Student: The target is a calcium-binding protein from an unclassified Nostoc.

Target sequence: MNQPDILTDYQIGEDDLAFQKQQLGIDIFNFQKGNSGNLAGNSNVLVLLDSFPNAAAAAKAIADNNAITSDRGLFVYFNTTLGFSRVVFSQDLSDGGAISVLGNLTNQTDPANLALFSSGDFTLT

Starting minibinder: MSAEARRLAELYKRAMRTIVPNLSMEARADGRLILYHRRSGNRSVMKRIVTQERLAELVEAAQ

Modelled complex:
Amino acid sequence: MNQPDILTDYQIGEDDLAFQKQQLGIDIFNFQKGNSGNLAGNSNVLVLLDSFPNAAAAAKAIADNNAITSDRGLFVYFNTTLGFSRVVFSQDLSDGGAISVLGNLTNQTDPANLALFSSGDFTLT
Amino acid sequence: MSAEARRLAELYKRAMRTIVPNLSMEARADGRLILYHRRSGNRSVMKRIVTQERLAELVEAAQ
């Protein structure tokens, strides 16, 4: 298994996270931010304002929300076990597809800071 | 890559070597820097983009 990247000094709103279209299989990003149960539609970059003990629990909360219809995508969640936020890629957000943790944002130790994310923090190249 | 950007890149890579031993960088046409925070030698799916000014801040904080 590939290990997540470790970013110890990421600054939300100043730094960008960037991804290649071909590597993700995504042509365009659509951003939503909110509690996992409040999201809806086909957005494929989700910033979850509720927290979870692991990536699988976050992915399950997304999949359990029947209003979410998106396939391949990213989600960001605060990990209550590890004490920092993580960036995760899902093969299928709406159906709980296979996930791969892409990055550990180890300086992002306050779950409230996830509210600072916006669509501008995610770049598709 | 400008000489200043190259200097900052080497300082940051050195400061981070125990956490991110395969950290690497490249310049974009717009003058910003792409950082690859890989823990292994494998290709990274996720990249980080920072300004040169931001990289200078990262270097200063890491020293």
């Amino acid at each position: 298994m590939n290990q997540p990247d470790i970013l110890t000094d990421y600054q939300i709103g100043e730094d960008d996270l960037a991804f290649q279209k071909q590597q993700l299989g995504i042509d365009i990003f659509n951003f939503q931010k909110g509690n996992s149960g409040n999201l809806a539609g086909n957005s494929n970059v989700l910033v979850l304002l509720d927290s979870f003990p692991n990536a699988a629990a976050a992915a399950k909360a997304i999949a359990d929300n029947n209003a979410i219809t998106s396939d391949r995508g990213l989600f960001v969640y605060f990990n209550t076990t590890l004490g920092f936020s993580r960036v995760v890629f899902s093969q299928d957000l709406s159906d709980g597809g296979a996930i791969s943790v892409l990055g550990n944002l180890t300086n992002q130790t306050d779950p409230a800071n996830l509210a600072l994310f916006s669509s501008g923090d995610f770049t598709l190249t | 890559m400008s000489a200043e950007a190259r200097r900052l890149a080497e300082l940051y890579k050195r400061a981070m070597r125990t956490i991110v031993p395969n950290l690497s960088m490249e310049a974009r046409a717009d003058g910003r820097l792409i950082l690859y925070h890989r823990r292994s030698g494998n290709r990274s799916v996720m990249k980080r983009i920072v300004t040169q000014e931001r990289l200078a801040e990262l270097v200063e904080a890491a020293q």

Every structure here is a model, and every gain, loss or neutral effect is a computational estimate rather than a measurement.

What happens when the binder takes Arg39Gln and Arg43Pro?

Tutor: Predicted affinity increases, making this design the current lead. Both are loop positions. Arg39 lies against target Ile6, and Gln39 keeps that contact while also reaching target Gln3. Residue 43 has no steady contact either way, though proline may stiffen the loop. Elsewhere, binder Arg54 and Glu57 now sit near target Glu14, the latter pairing like charges. Neither substitution can be credited alone.

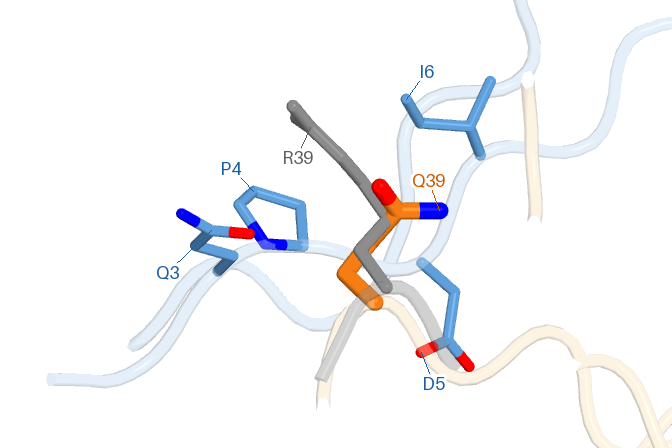
Arg39Gln beside target Gln3, Pro4, Asp5 and Ile6, with the old side chain gray, the new one orange and target residues blue. The close-ups each come from a single predicted structure, whose polar contacts are dashed; only those that persist from model to model count as bonds in the text.

Student: Building on that, what about His37Val, Arg38Asn, Gln39Ser and Leu58Asn?

Tutor: The predicted effect is strongly negative, and the binder cannot be placed reliably. In the lead, loop residues His37 and Gln39 cover target Gln3, Asp5, Ile6 and Leu7, Arg38 grazes target Asp5, and Leu58 in the second helix meets target Asp9. Smaller loop side chains may leave this stretch poorly covered.

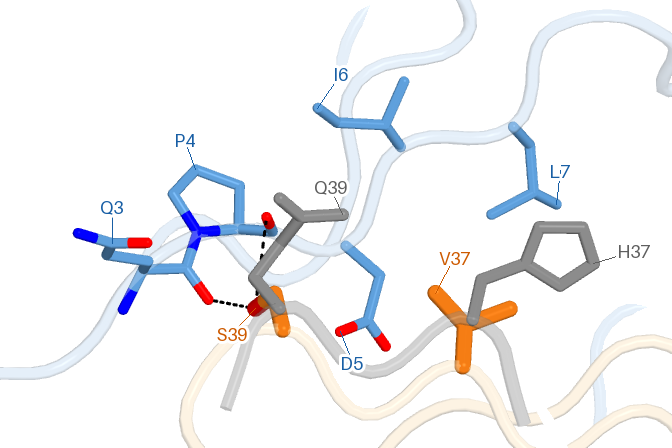
Gln39Ser and His37Val near target Gln3 through Leu7.

Student: How do Tyr12Glu, Arg32Asp, Val45Phe and Met46Ala fare?

Tutor: They are expected to reduce affinity greatly, and no dependable complex emerges. Binder Tyr12 hydrogen-bonds to target Asp9 and Arg32 forms a salt bridge with target Asp16, so both new acids would face negative charge. Alanine would also largely vacate the hydrophobic patch of target Leu7, Leu17, Phe19, Val87 and Leu102 that Met46 fills, while Phe45 adds bulk next door.

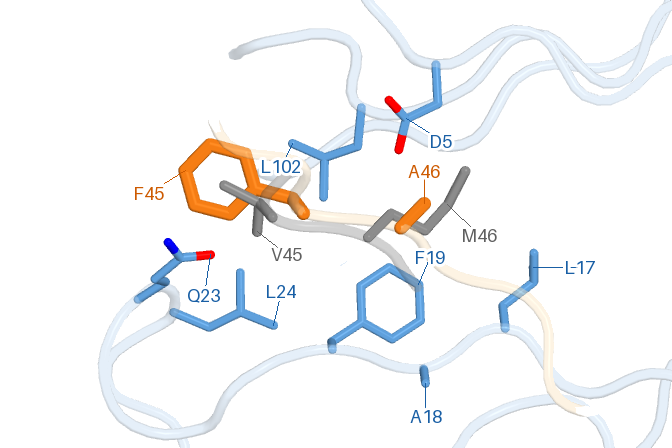
Met46Ala and Val45Phe near target Leu17, Phe19, Leu24 and Leu102.

Student: And Met16His with Arg54Glu?

Tutor: Predicted affinity drops sharply, leaving the binding arrangement uncertain. Binder Met16 only brushes target Thr8. Arg54, in the second helix, hydrogen-bonds to target Gln11 and the Asp9 backbone, and forms a salt bridge with target Asp15. Reversing its charge in such acidic surroundings is the likelier cause.

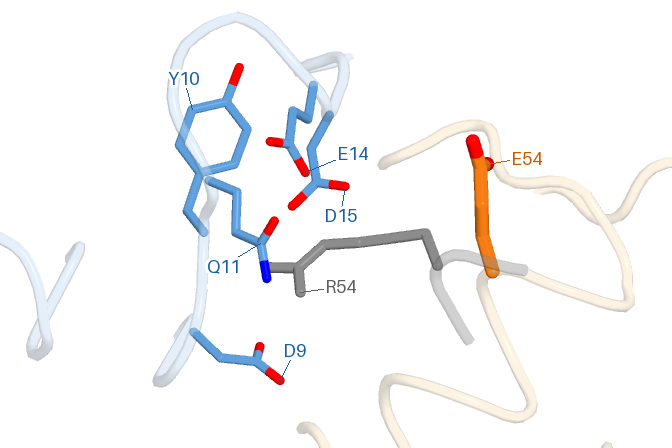
Arg54Glu among target Asp9, Gln11, Glu14 and Asp15.

Student: What do Val20Ala and Arg48Gln do?

Tutor: This design is inferior by the score. Arg48, on the binder's third strand, lies along target Leu7 and Tyr10 and forms salt bridges with target Asp9 and Asp15. Glutamine keeps the packing but offers those acids only neutral hydrogen bonds. Ala20 loses a faint touch on target Ile6, and binder Ile19 slips off target Thr8. Several small losses may add up.

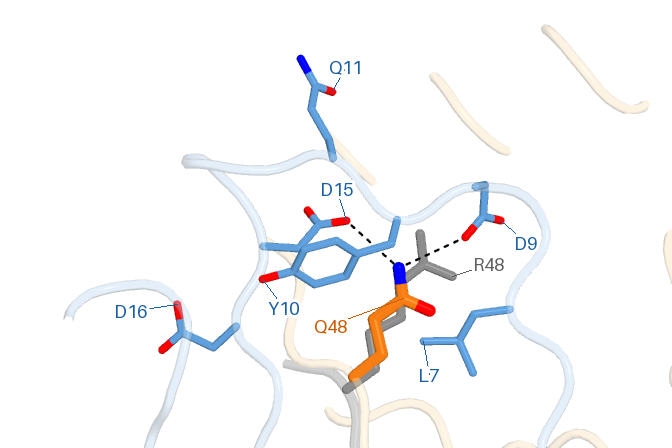
Arg48Gln beside target Leu7, Asp9, Tyr10 and Asp15.

Student: What about Val45Met and Val50Asn?

Tutor: The predicted effect is large and negative. Val45 touches target Leu102, whereas Met45 extends across the hydrophobic patch that binder Met46 occupies in the lead. Asn50 trades packing against target Asp15 for hydrogen bonds to target Asp16 and the Glu14 backbone. Meanwhile, binder His37, Gln39 and Lys47 lose contacts, suggesting that the new interactions disturb the overall fit.

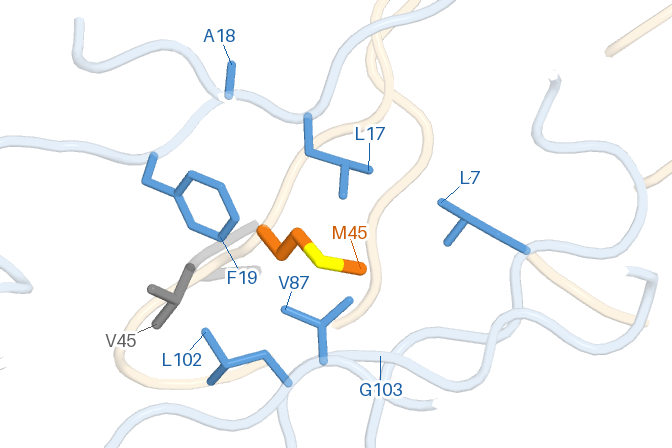
Val45Met near target Leu7, Leu17, Phe19, Val87 and Leu102.

Student: Suppose the binder takes His37Tyr and Arg48Thr.

Tutor: Predicted affinity decreases steeply, with no trustworthy placement. Tyrosine may be too large for the space His37 occupies against target Asp5 and Leu7. Threonine cannot reproduce the Arg48 salt bridges to target Asp9 and Asp15, but the two effects cannot be separated.

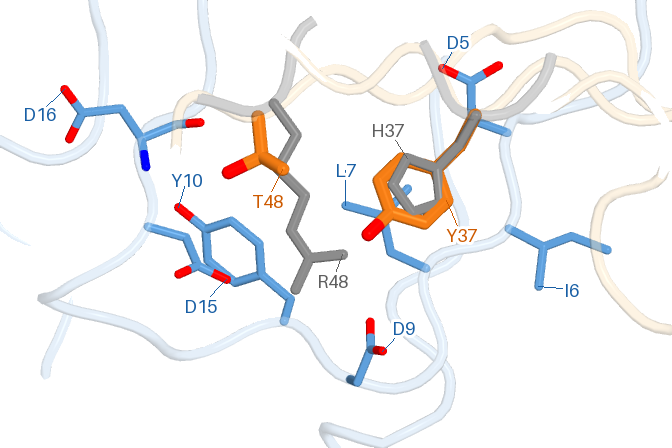
Arg48Thr and His37Tyr, laid onto the earlier design's pose, near target Asp5, Leu7, Asp9 and Asp15.

Student: How about Lys47Glu and Arg54Tyr?

Tutor: The pair is far inferior by the score, and the modelled complex is unreliable. Lys47 pairs its backbone with target Ala18 and rests against target Gln20. Glutamate could keep that backbone bond, but adds negative charge near an acidic target. Tyr54 gives up the salt bridge to target Asp15.

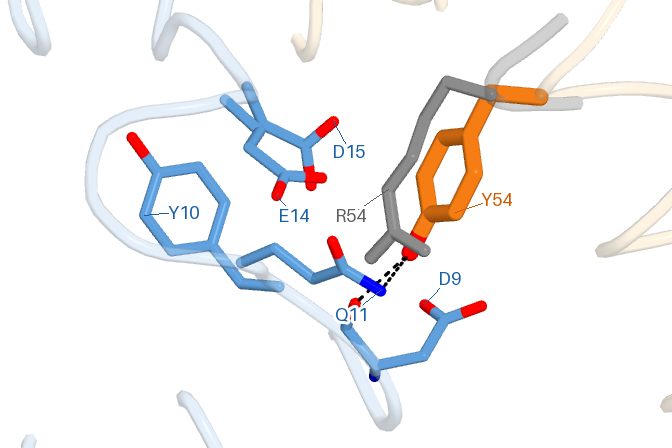
Arg54Tyr near target Asp9, Gln11, Glu14 and Asp15.

Student: What is the result of Tyr12Asn, Arg32Ser, Lys47Asp and Arg48Lys?

Tutor: They are expected to reduce affinity substantially, and the docking is again uncertain. Lys48 preserves its charge, but Ser32 cannot form the salt bridge to target Asp16, and Asn12 may fall short of target Asp9. Asp47 adds an acid and is poorly suited to a strand, which could weaken pairing with target Ala18.

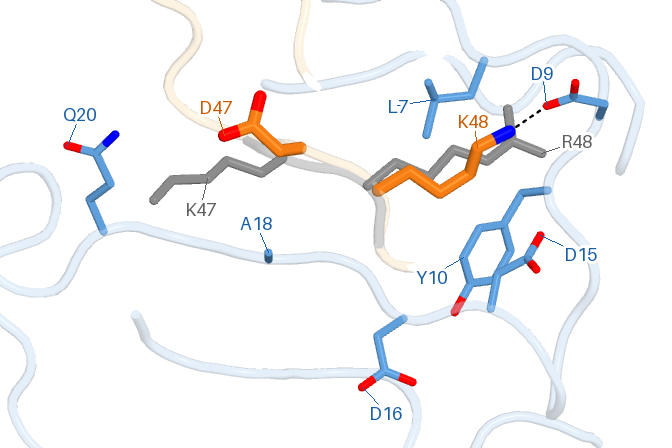
Arg48Lys and Lys47Asp near target Asp9, Asp15, Ala18 and Gln20.

Student: And His37Ile, Val45His, Met46Phe and Lys47Phe?

Tutor: Predicted affinity falls a long way. Ile37 keeps target Asp5 but loses Leu7, and His45 leaves target Leu102 for glancing contacts around Phe19 and Gln23. Phe46 still covers most of the hydrophobic patch, though not target Val87, while Phe47 keeps lysine's contacts. Looser packing may contribute, but these changes hardly explain so large a drop.

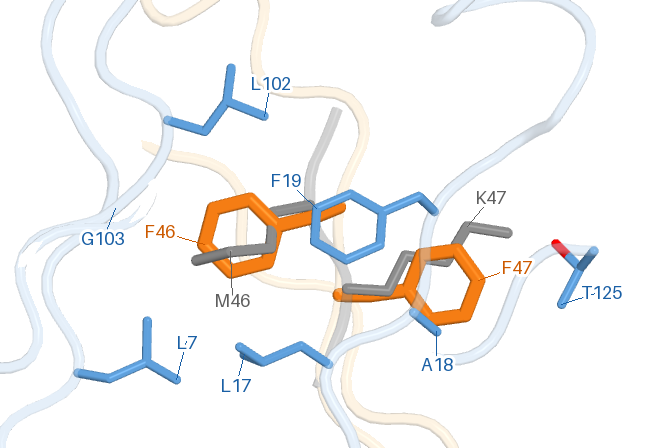
Met46Phe and Lys47Phe near target Leu7, Leu17, Ala18, Phe19 and Leu102.

Student: What follows from Tyr12Phe, Arg38Lys, Ser44Gly and Arg54Glu?

Tutor: The predicted effect is heavily negative, with no credible binding arrangement. Phe12 and Gly44 lack the hydroxyls that bond to target Asp9 and Asp5, respectively. Lys38 is a mild change at a marginal contact. Glu54 again sets an acid beside target Glu14 and Asp15, where repulsion is plausible.

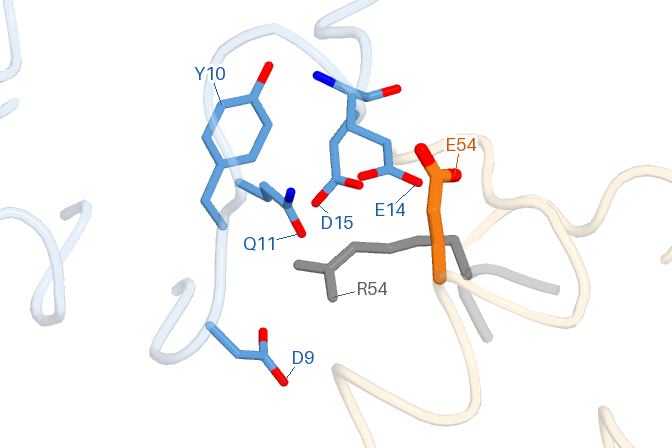
Arg54Glu, laid onto the earlier design's pose, near target Asp9, Gln11, Glu14 and Asp15.

Student: What if Arg38Lys comes with Gln39Gly?

Tutor: Predicted affinity decreases. Lys38 skims target Asp5 just as arginine does. Gly39 gains a backbone hydrogen bond to target Asp5 but gives up the packing against Gln3 and Ile6. That loss, perhaps with a floppier loop, seems the likelier explanation.

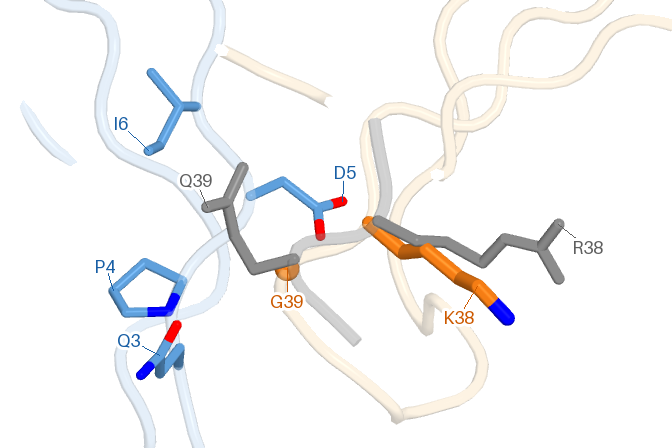
Gln39Gly and Arg38Lys beside target Gln3, Pro4, Asp5 and Ile6.

Student: How do Ala5Asp, Gln39Asn, Lys47Tyr and Leu58Met compare?

Tutor: They are far inferior by the score. Tyr47 adds a hydrogen bond to target Thr125, Met58 still meets target Asp9, and binder residue 5 stays out of contact. However, the shorter Asn39 loses target Gln3 and Ile6, while binder Tyr12, Ile19 and His37 lose target Asp9, Thr8 and Asp5, respectively. The hold on the target's N-terminal stretch appears to loosen.

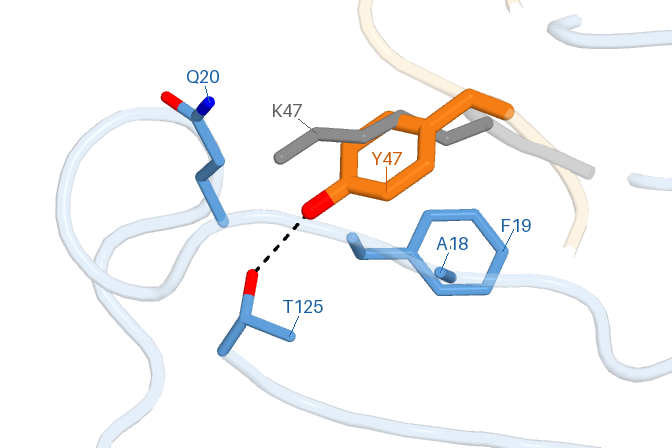
Lys47Tyr near target Ala18, Phe19, Gln20 and Thr125.

Student: What about His37Tyr with Arg48Val?

Tutor: This is expected to reduce affinity markedly, and the binder's position is unresolved. Valine removes the salt bridges to target Asp9 and Asp15, and tyrosine may again crowd target Asp5 and Leu7. Both designs containing Tyr37 also change residue 48, so responsibility remains unclear.

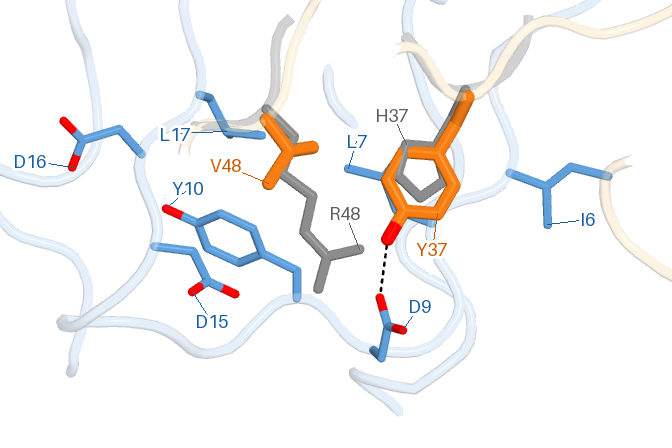
Arg48Val and His37Tyr near target Ile6, Leu7, Asp9, Tyr10 and Asp15.

Student: And Val45Pro, Lys47Ala, Arg48Val and Glu57Arg?

Tutor: These are expected to enhance affinity, and all four carry forward in the current lead. Pro45 keeps target Leu102 and adds Gln23 and Leu24. Ala47 sheds side-chain packing but retains the backbone bond to target Ala18. Val48, well suited to a strand, stays against target Leu7 and Tyr10 without the salt bridges. In the second helix, Arg57 turns a like-charge encounter with target Glu14 into a salt bridge.

The gain belongs to the combination, but it shows that Arg48 is replaceable here, casting more suspicion on Tyr37 in the previous design.

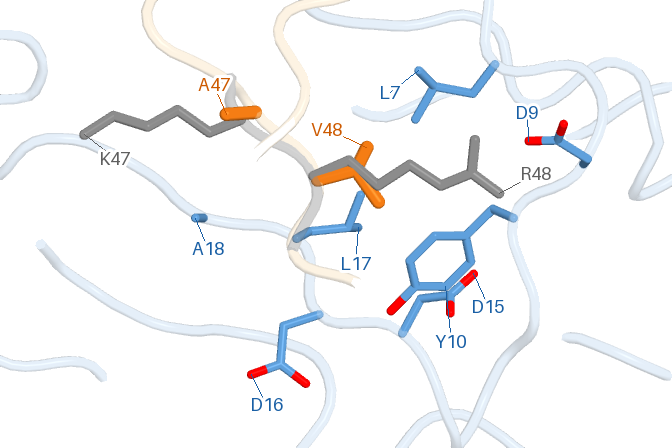
Arg48Val and Lys47Ala near target Leu7, Asp9, Tyr10, Asp15 and Ala18.

Student: From this lead, what do Glu4Arg and Met46Leu do?

Tutor: Predicted affinity is essentially unchanged, so the lead stays. Binder residue 4, in the first helix, has no steady target contact in either form. Leu46 keeps target Phe19 and Leu102 and gains Leu17, while losing Asp5, Leu7 and Val87. The patch seems to accept either aliphatic side chain.

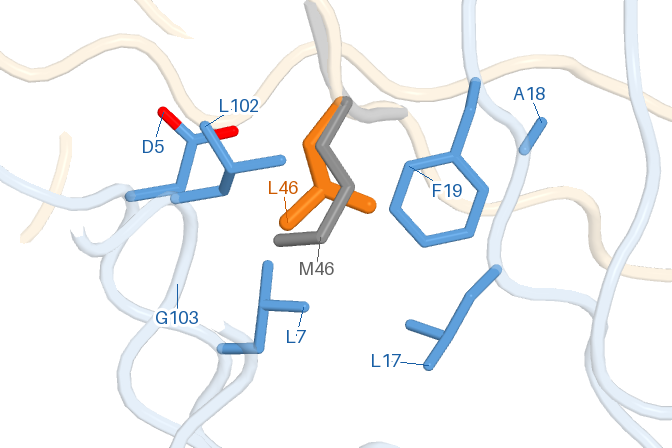
Met46Leu near target Leu7, Leu17, Phe19 and Leu102.

Student: How about Arg28Asn and Val48Asn?

Tutor: The predicted effect is negative. Asn28, in the first strand, loses only a faint contact with target Thr125. Asn48 keeps target Leu7 but loses Tyr10, and its binder neighbors Met46 and Ile49 lose target Leu7 and Asp16, respectively. A short polar side chain probably fits this strand position less well than valine.

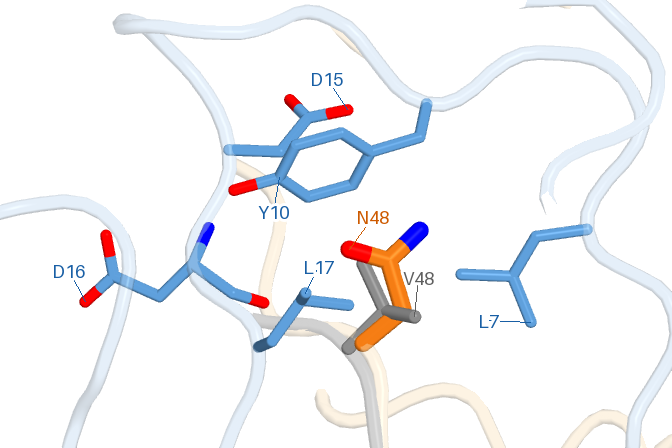
Val48Asn beside target Leu7, Tyr10, Asp15 and Asp16.

Student: What happens with Pro45Val, Ala47Lys, Val48Ala and Glu53Ala?

Tutor: Predicted affinity decreases greatly. Restoring Val45 gives up target Gln23 and Leu24, and Lys47 provides only the existing backbone bond. Ala48 loses target Tyr10 and scarcely reaches Leu7, while residue 53 makes no steady contact either way. Since Val45 and Lys47 both occur in the earlier leads, the thin packing at 48 is a reasonable suspect, though not an isolated one.

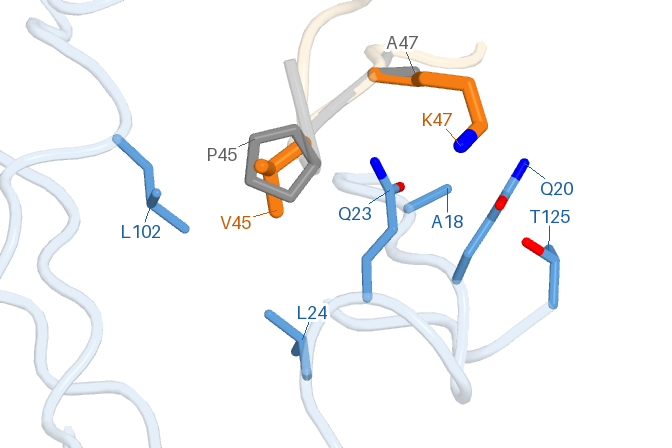
Pro45Val and Ala47Lys near target Ala18, Gln20, Gln23, Leu24 and Leu102.

Student: And Ser40Thr with Met46Leu?

Tutor: The predicted effect is neutral, and the lead is retained. Neither residue at loop position 40 holds a target contact. Leu46 again sits against target Leu17, Phe19 and Leu102, supporting its tolerance there. Binder Asn42 loses its hydrogen bond to target Asn2 at little apparent cost.

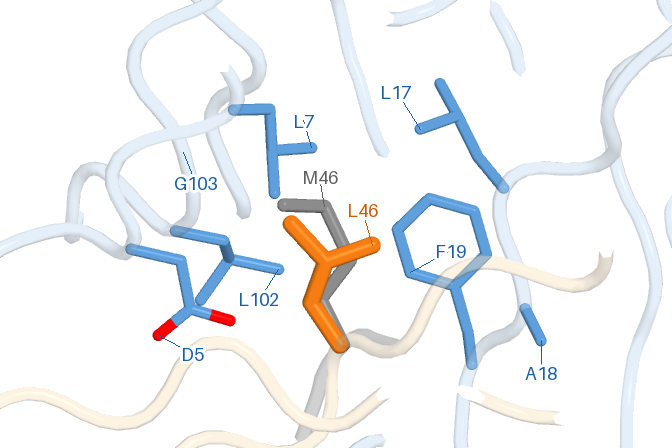
Met46Leu beside target Leu17, Phe19 and Leu102.

Student: Which design is best overall?

Tutor: The one carrying Arg39Gln, Arg43Pro, Val45Pro, Lys47Ala, Arg48Val and Glu57Arg. It is superior to the starting binder by the score, and its interface is modelled with confidence.

Final sequence: MSAEARRLAELYKRAMRTIVPNLSMEARADGRLILYHRQSGNPSPMAVIVTQERLARLVEAAQ

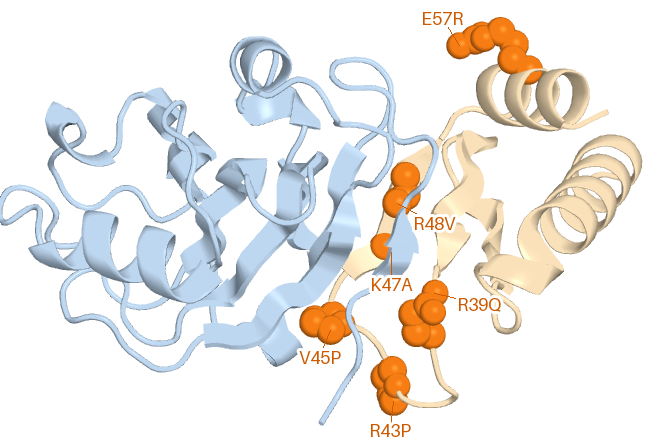
The whole final complex, with the target pale blue, the binder pale orange and side chains that differ from the start as orange spheres.

Student: What does this target want from a binder?

Tutor: The predictions favor a strand whose backbone, at binder positions 47 and 49, pairs with target Ala18 and Asp16. Alanine suffices at 47. Around that strand they favor hydrophobic packing: methionine or leucine at 46 against target Phe19 and Leu102, proline at 45 reaching target Leu24, and valine at 48 covering target Leu7 and Tyr10.

They also favor arginines at binder positions 32, 54 and 57, facing target Asp16, Asp15 and Glu14, respectively. Along the target's N-terminal stretch, binder His37 and Gln39 supply packing, while Tyr12 and Ser44 supply hydrogen bonds.

The predictions disfavor acids facing the target's acids, replacing His37, shortening Gln39, and alanine or short polar residues at 48. Extra contacts appear to be a poor trade when existing ones loosen elsewhere. Because every design combines substitutions, these preferences are inferences, and whether any of the designs really binds is unknown.